# Shaping an antibody against Arp2/3 complex subunit 5

The target is subunit 5 of the actin-related protein 2/3 complex, from a basidiomycete fungus. The complex nucleates branched actin filaments.

Target sequence: MSDNFRSIDIDQFDEDVLDESELIEQDPRSAAEVLSIAKQKAGQVRGFIGQGDTLSALSLVLQEPPYNSDAEEAKLATLQLLLDILNSTRATEITPTLKSLDLLQRDTLMKFLYKGLGKPELGASAVLLNWHEKVSLIRGSFPAS

Starting antibody Fv: VH: QVQLVQSGAEVKKPGESVKVSCKASGYNFYVSATHWVRQAPGQGLEWMGWILLSLRMRQYNEKFKGRVTITADKSTSTAYMELSSLRSEDTAVYYCARQTLGFDYWGQGTTVTVSS VL: DIQMTQSPSSLSASVGDRVTITCKASQNIRKNLAWYQQKPGKAPKLLISSASSLESGVPSRFSGSGSGTDFTLTISSLQPEDFATYFCQQVGYAPYTFGQGTKVEIK

In silico complex, binder last:
Amino acid sequence: MSDNFRSIDIDQFDEDVLDESELIEQDPRSAAEVLSIAKQKAGQVRGFIGQGDTLSALSLVLQEPPYNSDAEEAKLATLQLLLDILNSTRATEITPTLKSLDLLQRDTLMKFLYKGLGKPELGASAVLLNWHEKVSLIRGSFPAS
Amino acid sequence: QVQLVQSGAEVKKPGESVKVSCKASGYNFYVSATHWVRQAPGQGLEWMGWILLSLRMRQYNEKFKGRVTITADKSTSTAYMELSSLRSEDTAVYYCARQTLGFDYWGQGTTVTVSS
Amino acid sequence: DIQMTQSPSSLSASVGDRVTITCKASQNIRKNLAWYQQKPGKAPKLLISSASSLESGVPSRFSGSGSGTDFTLTISSLQPEDFATYFCQQVGYAPYTFGQGTKVEIK
């Protein structure tokens, strides 16, 4: 039987692995509103990164992320903010930070990590793979075989 | 402790295929990315691709397009790399490695010799 | 593909010397840079990740610096066990390319 693995070629983008339609139908905000929110988050995230406050930066980015199907610019902007946070976080701070997130925040983070891994042109593959491993270990579902 | 143990040396003829195994232990193989890297005699290191079982994702270096297949078996915690249509320039030591922010644990290497 | 250029390709040094190896990326890789040590017949050993983060068990005489395109590995006081080949690797953009290596030899 063929393997159900997604094969990601270099520079290849795969947009369609998670079904987001249910969230999109319930988001009352316009594409312009969510883009404006993402831009406001950018200024605050930069401040938190400068203070070394990874938890506050992540909490902000993971709060009510853009769900709209027509808000791709806002989704990409939000993903880029996440990458800035992940790139700036020291390896020793990753697990403590993740333990401070609630279940919804961790699930939202996992969705962003998956989305980012599907966009190799963003240049963050190692960071994304490392954070994915750490989030998955905290959820406790995947013991060493 | 973290350990990656690879299959033994292989001698092949041009046009054949080789499949190298990499058995992982001491960590959660399912959620960790496994990479393949090769090193031709007296040469540098060349990245070939990676696999991540938890997300059912893999990526290949385009240089090996159509010749490399990377797979893994969760139940045995084993990654595999198969290289087909072998050429003499494919003679190298092949490594598997676990990724964190760098490749922090490596297999011992598998020597593949392709001679006519 | 991102080219990783190391300098020098080889150097001769004495025990106690300060050794500096540079690595230049052909485009901005932020801090997605790892340094490895490799001895003959052995797999590479990770020394530094994220340009400057020293891996557990690696002696403090090793340090890394840089971001963007220019990176440096420094050995503050070379020891007999440090004679090896050193590689940088970018881990930001696939393919995850390595520098050509720097061989550090005893003088």

The site is mostly helical, centered on target residues 110 to 137, with a short loop at Gly123 and Ala124. H: and L: mark the antibody's heavy and light chains, and target residues have no prefix. Numbering runs sequentially along each chain.

Every structure here, and every gain, loss or tie, is a computational estimate rather than a measurement. Each trial edits the running best, initially the starting Fv, and is compared with it.

## The heavy chain and the helical face

Problem 1. H:His35 in CDR-H1 grazes Leu129, and H:Leu52 in CDR-H2 packs against His132. What does H:H35I + H:L52N do?

Solution. The variant is a far poorer predicted binder and is dropped. No reliable binding arrangement emerges, so its contacts are unknown. Polar asparagine may cover His132 less well, or isoleucine may disturb the loop's base.

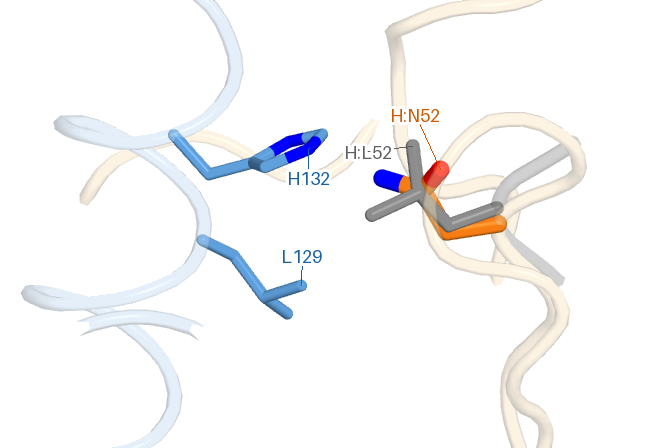
H:L52N near Leu129 and His132, with the old side chain gray, the new one orange and target residues blue. In every panel, a dashed line is a polar contact in that particular model; the text goes by what most predictions agree on, which may be fewer bonds.

Problem 2. H:Leu55 in CDR-H2 rests on Tyr114 and His132, while H:Thr100 in CDR-H3 brushes Ala126, Asn130 and Glu133. How does H:L55W + H:T100S fare?

Solution. It is predicted to bind more tightly and becomes the running best. Tryptophan keeps leucine's partners and adds Met110, Leu113 and Leu117. Serine remains peripheral, and H:Asn28 loses its backbone hydrogen bonds to Phe142 and Pro143. Wider hydrophobic coverage may help, although the gain cannot be assigned to either edit.

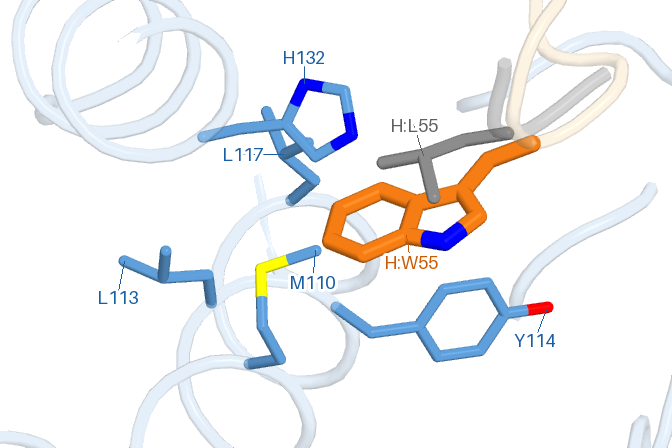
H:L55W among Met110, Leu113, Tyr114, Leu117 and His132.

## Around the Pro120 to Ala126 turn

Problem 3. H:Gln59 in CDR-H2 touches Ile8, and L:Ala94 in CDR-L3 has no steady partner. What follows from H:Q59W + L:A94L?

Solution. This is a better predicted binder, and both edits carry forward. Tryptophan meets Arg6, Ile8 and Pro120, while leucine reaches Pro120 and Ser125. Burying the nonpolar proline ring between them plausibly outweighs losing the hydrogen bond from L:Tyr96 to Ser125.

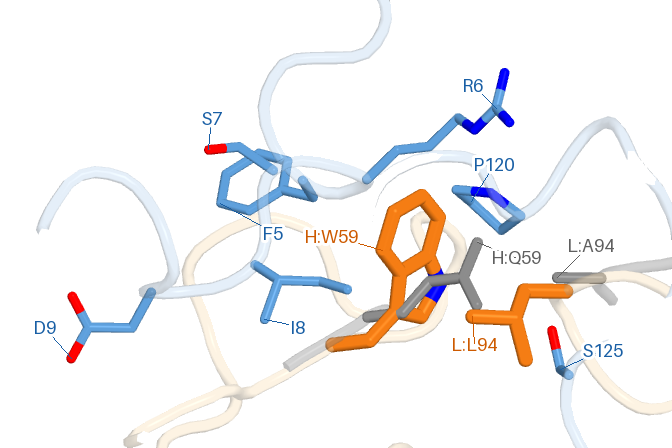
H:Q59W + L:A94L with Arg6, Ile8, Pro120 and Ser125.

Problem 4. In CDR-L3, L:Gly92 makes backbone hydrogen bonds with Ala124 and Ser125. L:Tyr96 packs on Ser125 and bonds to the Ala126 backbone. What is the effect of L:G92N + L:Y96F?

Solution. Predicted binding tightens, giving a new running best. Asparagine preserves the backbone pairing, touches Gly123 and adds a bond to the Ala124 backbone. Phenylalanine lacks the hydroxyl but covers Ser125 and Ala126. Nearby, L:Asn32 switches its hydrogen bond from Gly123 to Asn87. Together, the edits seem to fit the turn more closely.

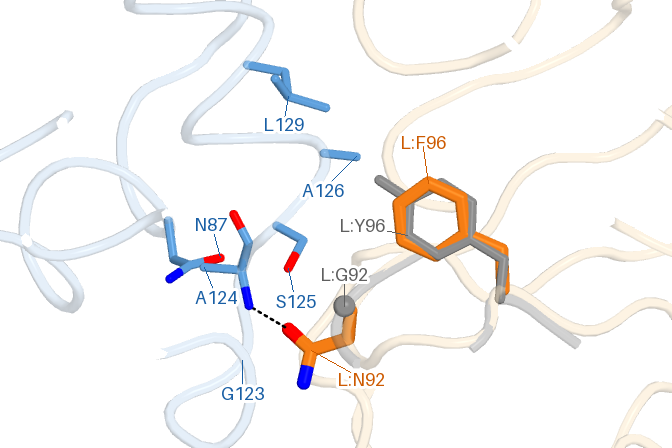
L:G92N + L:Y96F beside Gly123, Ala124, Ser125 and Ala126.

Problem 5. H:Met57 in CDR-H2 lies on Tyr114 and Leu117, and L:Asn92 bonds to the turn. What happens with H:M57E + L:N92L?

Solution. The pair is predicted to bind far more weakly and is discarded. The complex cannot be modelled with confidence. Glutamate would put a charge on a hydrophobic patch, and leucine has no side-chain hydrogen bond to offer, so either could be responsible.

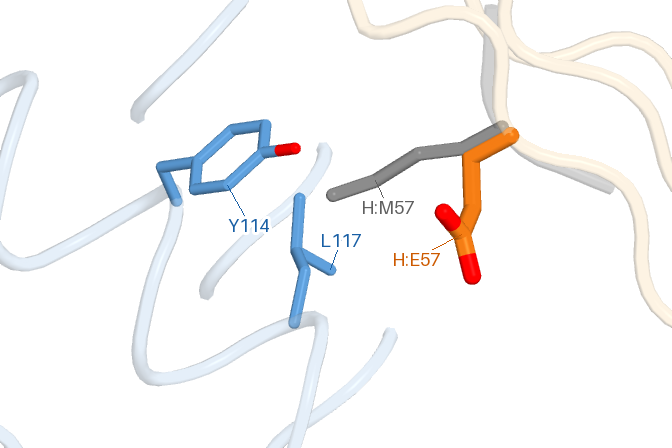
H:M57E placed in the earlier design's pose, beside Tyr114 and Leu117.

## The CDR loops along the rim

Problem 6. H:Ser54 in CDR-H2 hydrogen-bonds to His132, as L:Asn32 in CDR-L1 does to Asn87. Does H:S54D + L:N32S change anything?

Solution. Predicted binding is about level, so the running best stands. Aspartate keeps the His132 bond, while serine only skims Asn87 and Val127. The Asn87 bond appears dispensable here.

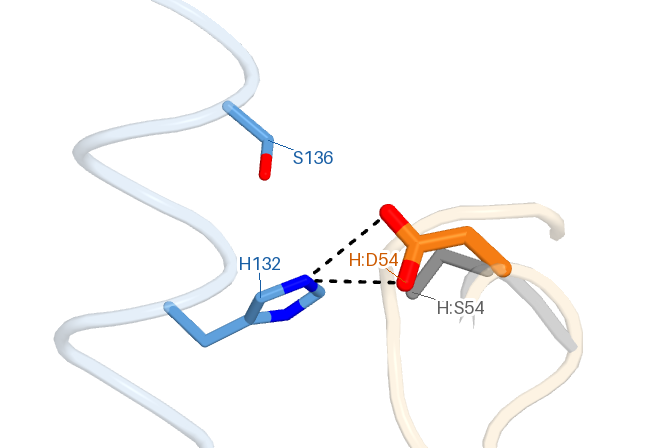
H:S54D near His132 and Ser136.

Problem 7. H:Ser32 in CDR-H1 bonds to Glu133, and L:Leu94 covers Pro120 and Ser125. Where does H:S32N + L:L94G lead?

Solution. It yields a poorer predicted binder, which is set aside. Asparagine still bonds to Glu133, but glycine makes no lasting contact, and H:Val31 leaves Leu137. Removing leucine's packing, and perhaps loosening the loop, is the likelier cost.

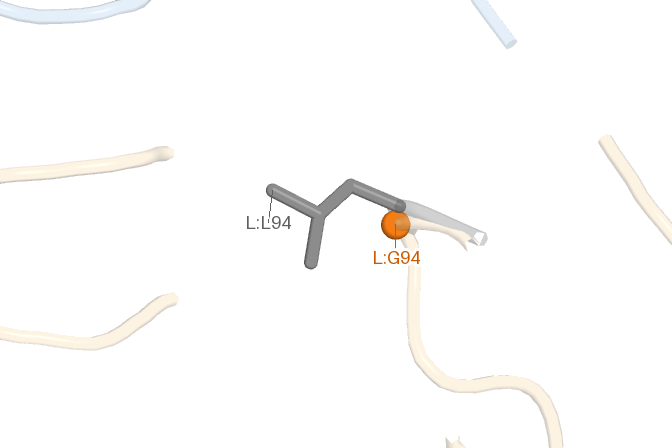
L:L94G, with no target residue close enough to be drawn.

Problem 8. H:Asn28 in CDR-H1 touches Leu137, and H:Ser54 bonds to His132. How does H:N28T + H:S54D compare?

Solution. It ties in the predictions and is not kept. Threonine only grazes Leu137, while aspartate both bonds to and packs against His132. Either small polar side chain apparently serves at H:54.

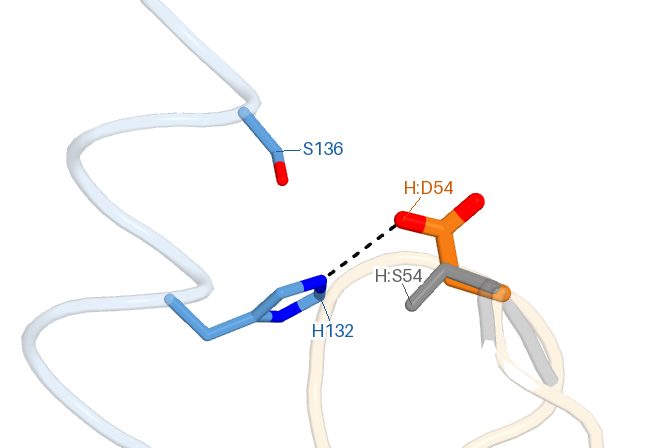
H:S54D with His132 and Ser136.

Problem 9. H:Ser100 lightly contacts Ala126 and Asn130, and L:Tyr93 in CDR-L3 lies against Glu121 and Gly123. What comes of H:S100T + L:Y93F?

Solution. Predicted binding barely moves, and the running best stays. Threonine adds only a faint touch on Glu133. Phenylalanine keeps both of tyrosine's partners, suggesting that the ring matters more than its hydroxyl.

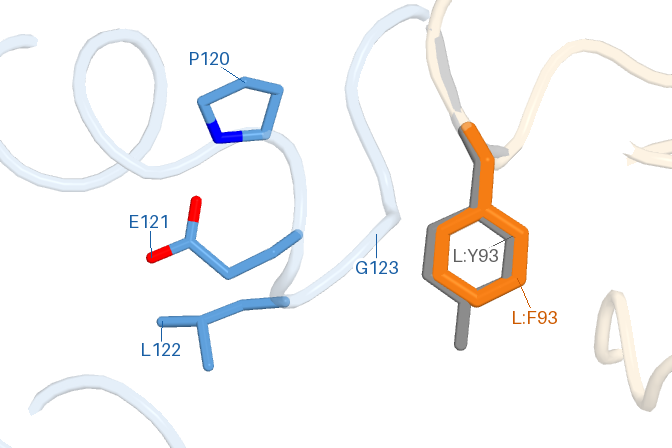
L:Y93F beside Pro120, Glu121, Leu122 and Gly123.

## The helix from Ala126 to Leu137 and its flanks

Problem 10. H:Val31 in CDR-H1 packs on His132, Ser136 and Leu137, and its backbone bonds to His132. H:Gln99 in CDR-H3 bonds to the Ala126 backbone and packs on Ala126 and Leu129. What does H:V31T + H:Q99Y do?

Solution. Binding is predicted to be much weaker, and the edits are dropped. Threonine loses Leu137 and the backbone bond, while tyrosine keeps only the packing on Ala126. H:Leu101 also leaves Val127, and H:Asn28 leaves Leu137. A rigid ring may crowd this central spot, and threonine's hydroxyl may suit Leu137 poorly.

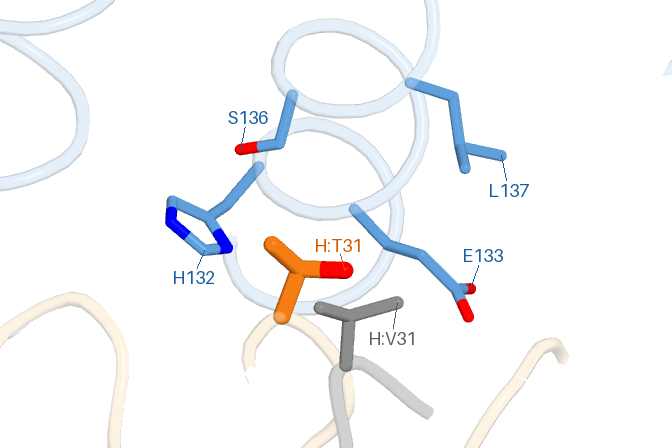
H:V31T near His132, Glu133, Ser136 and Leu137.

Problem 11. H:Gln99 sits on Ala126 and Leu129. L:Arg30 in CDR-L1 touches Asn87 and bonds to the Leu122 backbone. How does H:Q99L + L:R30Y fare?

Solution. The prediction is essentially unchanged, so neither edit is adopted. Leucine packs on both Ala126 and Leu129 without glutamine's hydrogen bond, and tyrosine just brushes Asn87. Fit seems to count for more than polarity at H:99.

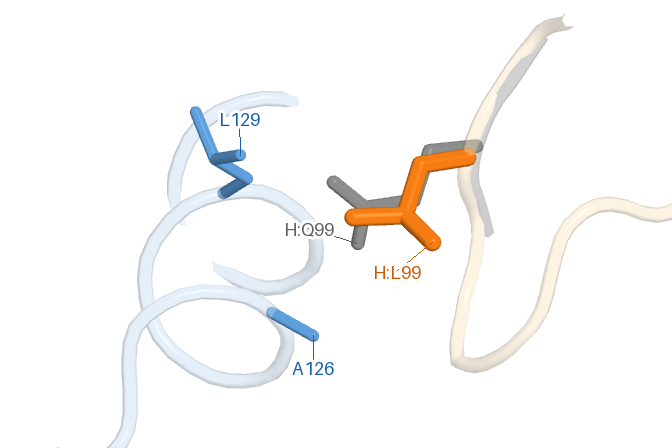
H:Q99L against Ala126 and Leu129.

Problem 12. L:Asn32 bonds to Asn87, and L:Tyr93 covers Glu121 and Gly123. What is the effect of L:N32H + L:Y93N?

Solution. The result is a poorer predicted binder and is not retained. Histidine keeps the bond and packs on Asn87 and Val127. The new asparagine hardly reaches Glu121 or Gly123, and neighboring L:Asn92 loses its Gly123 contact and its extra bond to Ala124. The missing ring probably matters, though histidine's bulk could contribute.

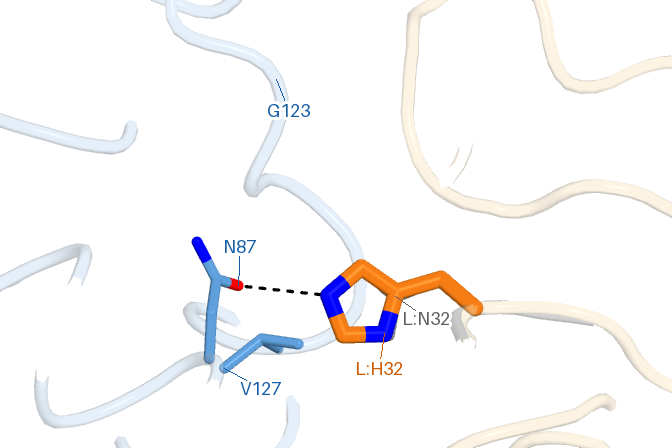
L:N32H with Asn87, Gly123 and Val127.

Problem 13. H:Val31 contacts His132, Ser136 and Leu137, and H:Trp55 spans Met110, Leu113, Tyr114, Leu117 and His132. What happens with H:V31L + H:W55L?

Solution. Predicted binding is comparable, leaving the running best in place. The pose shifts, with H:Leu31 on Ser136 and Leu137, and H:Leu55 on just Tyr114 and His132. The shrinking contacts do not explain the tie. Either H:Leu31 compensates or tryptophan matters less than its footprint suggests.

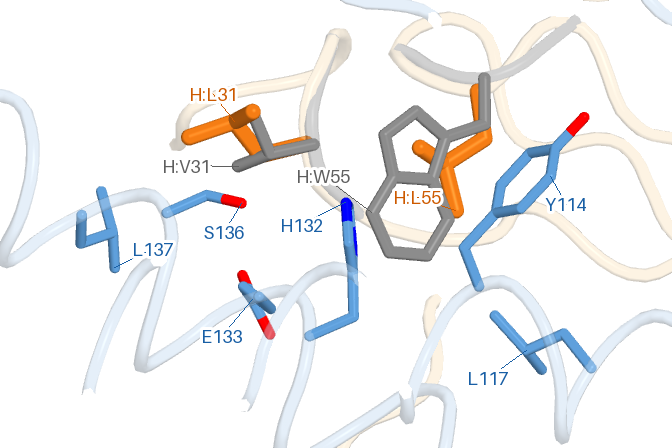
H:V31L + H:W55L with Tyr114, Leu117, His132, Ser136 and Leu137.

## The light-chain and heavy-chain edges

Problem 14. L:Asn32 bonds to Asn87, while L:Asn92 touches Gly123 and bonds to Ala124 and Ser125. Where does L:N32V + L:N92K lead?

Solution. This variant is predicted to bind more weakly and is set aside. Valine finds no steady partner. Lysine bonds to the Gly123 backbone and keeps the backbone pairing with Ala124, but the pairing with Ser125 goes, as does that between L:Val91 and Ala126. Since serine was tolerated at L:32, the disrupted backbone pairing looks the likelier cause.

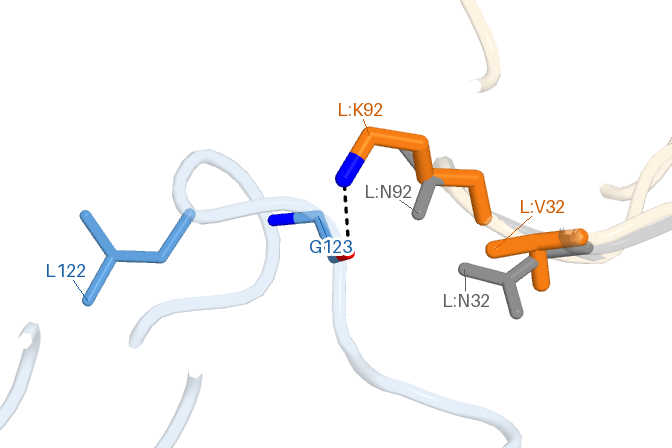
L:N32V + L:N92K near Leu122 and Gly123.

Problem 15. H:Ser100 skims Ala126 and Asn130, and L:Tyr93 rests on Glu121 and Gly123. How does H:S100N + L:Y93D compare?

Solution. It is a far poorer predicted binder and is discarded. Asparagine stays marginal, adding a slight touch on Lys134. Aspartate only grazes Gly123, and L:Asn92 stops packing there. Beyond removing the ring, aspartate brings a negative charge near Glu121, which may explain a steeper loss than with L:Y93N.

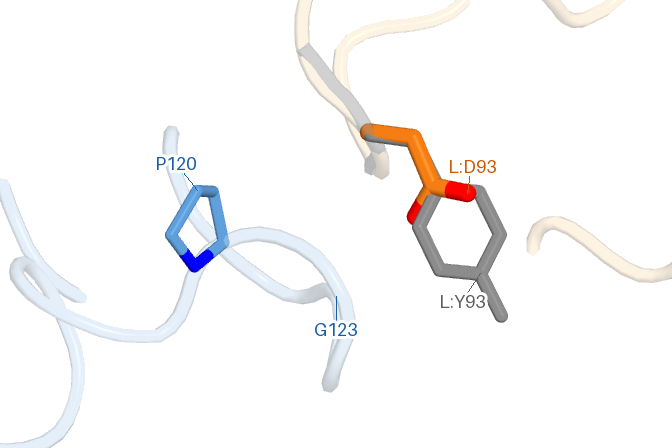
L:Y93D near Pro120 and Gly123.

Problem 16. H:Val31 lies along His132, Ser136 and Leu137, and H:Trp55 covers the patch around Tyr114. What comes of H:V31I + H:W55L?

Solution. Predicted binding holds roughly steady, and the running best remains. Isoleucine packs on Glu133, Ser136 and Leu137, while leucine again reaches only Tyr114 and His132. Tryptophan thus appears replaceable, at least alongside a larger aliphatic residue at H:31.

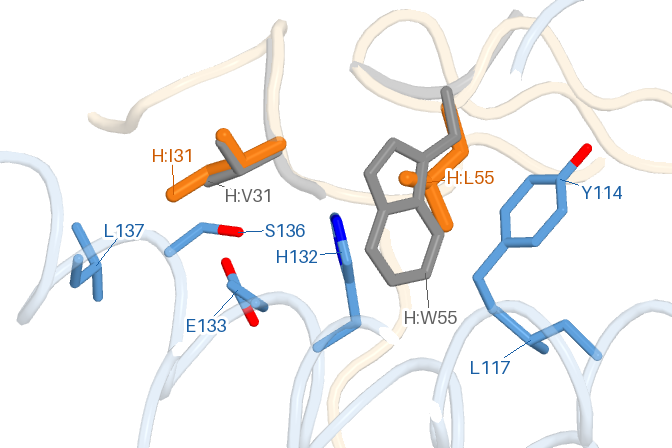
H:V31I + H:W55L with Tyr114, Leu117, His132, Glu133, Ser136 and Leu137.

Problem 17. H:Asn28 touches Leu137, and L:Phe96 covers Ser125 and Ala126. What does H:N28V + L:F96P do?

Solution. Predicted binding weakens, so the edits are dropped. Valine keeps the Leu137 contact, but proline has no stable contact with the target. Losing the aromatic ring probably leaves a gap, and proline may also distort CDR-L3.

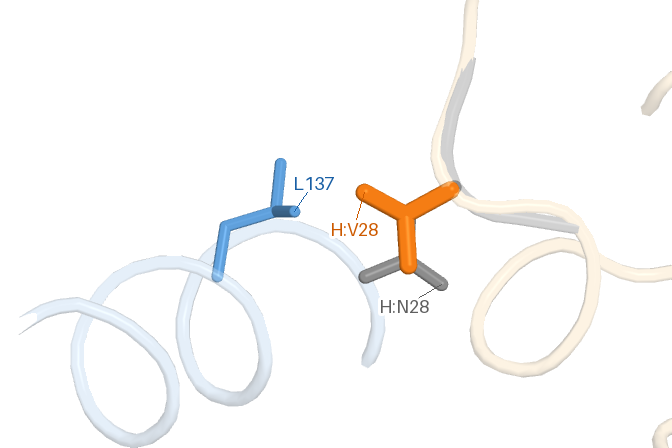
H:N28V beside Leu137.

## The whole interface

The overall best is the design from trial 4, carrying H:L55W + H:Q59W + H:T100S + L:G92N + L:A94L + L:Y96F. It is a far better predicted binder than the start, with a confidently modelled interface.

Final sequence: VH: QVQLVQSGAEVKKPGESVKVSCKASGYNFYVSATHWVRQAPGQGLEWMGWILLSWRMRWYNEKFKGRVTITADKSTSTAYMELSSLRSEDTAVYYCARQSLGFDYWGQGTTVTVSS VL: DIQMTQSPSSLSASVGDRVTITCKASQNIRKNLAWYQQKPGKAPKLLISSASSLESGVPSRFSGSGSGTDFTLTISSLQPEDFATYFCQQVNYLPFTFGQGTKVEIK

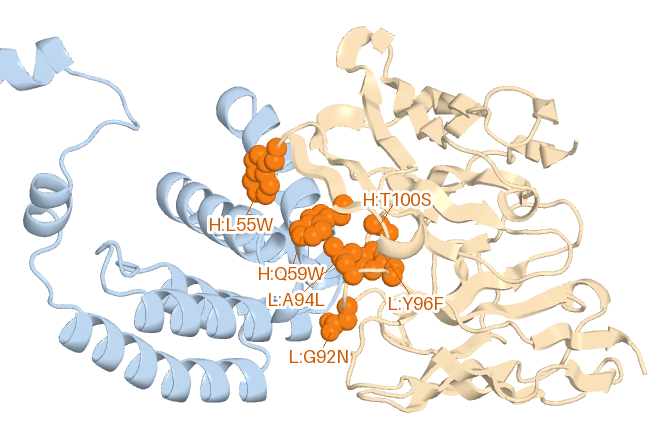
The final complex, with the target pale blue, the binder pale orange and side chains that differ from the start as orange spheres.

Because the edits came in pairs, preferences at single positions are inferences. At the turn from Pro120 to Ala126, the predictions favor backbone pairing through L:Val91 and L:Asn92, surrounded by nonpolar packing. That means an aromatic ring at L:93, leucine at L:94 and tryptophan at H:59 against Pro120, and phenylalanine at L:96.

On the helices, they favor hydrophobic H:55 and H:57 over Tyr114 and Leu117, leucine at H:52 against His132, and valine, leucine or isoleucine at H:31 against Leu137. Glutamine or leucine fits H:99, and small polar residues at H:32 and H:54 supply hydrogen bonds to Glu133 and His132. H:28, H:100 and L:30 appear more forgiving.

The predictions argue against small polar residues at L:93, especially aspartate, and against glycine at L:94 or proline at L:96. Leucine or lysine at L:92, tyrosine at H:99 and polar replacements at H:31, H:52 or H:57 also appear only in poorer predicted binders.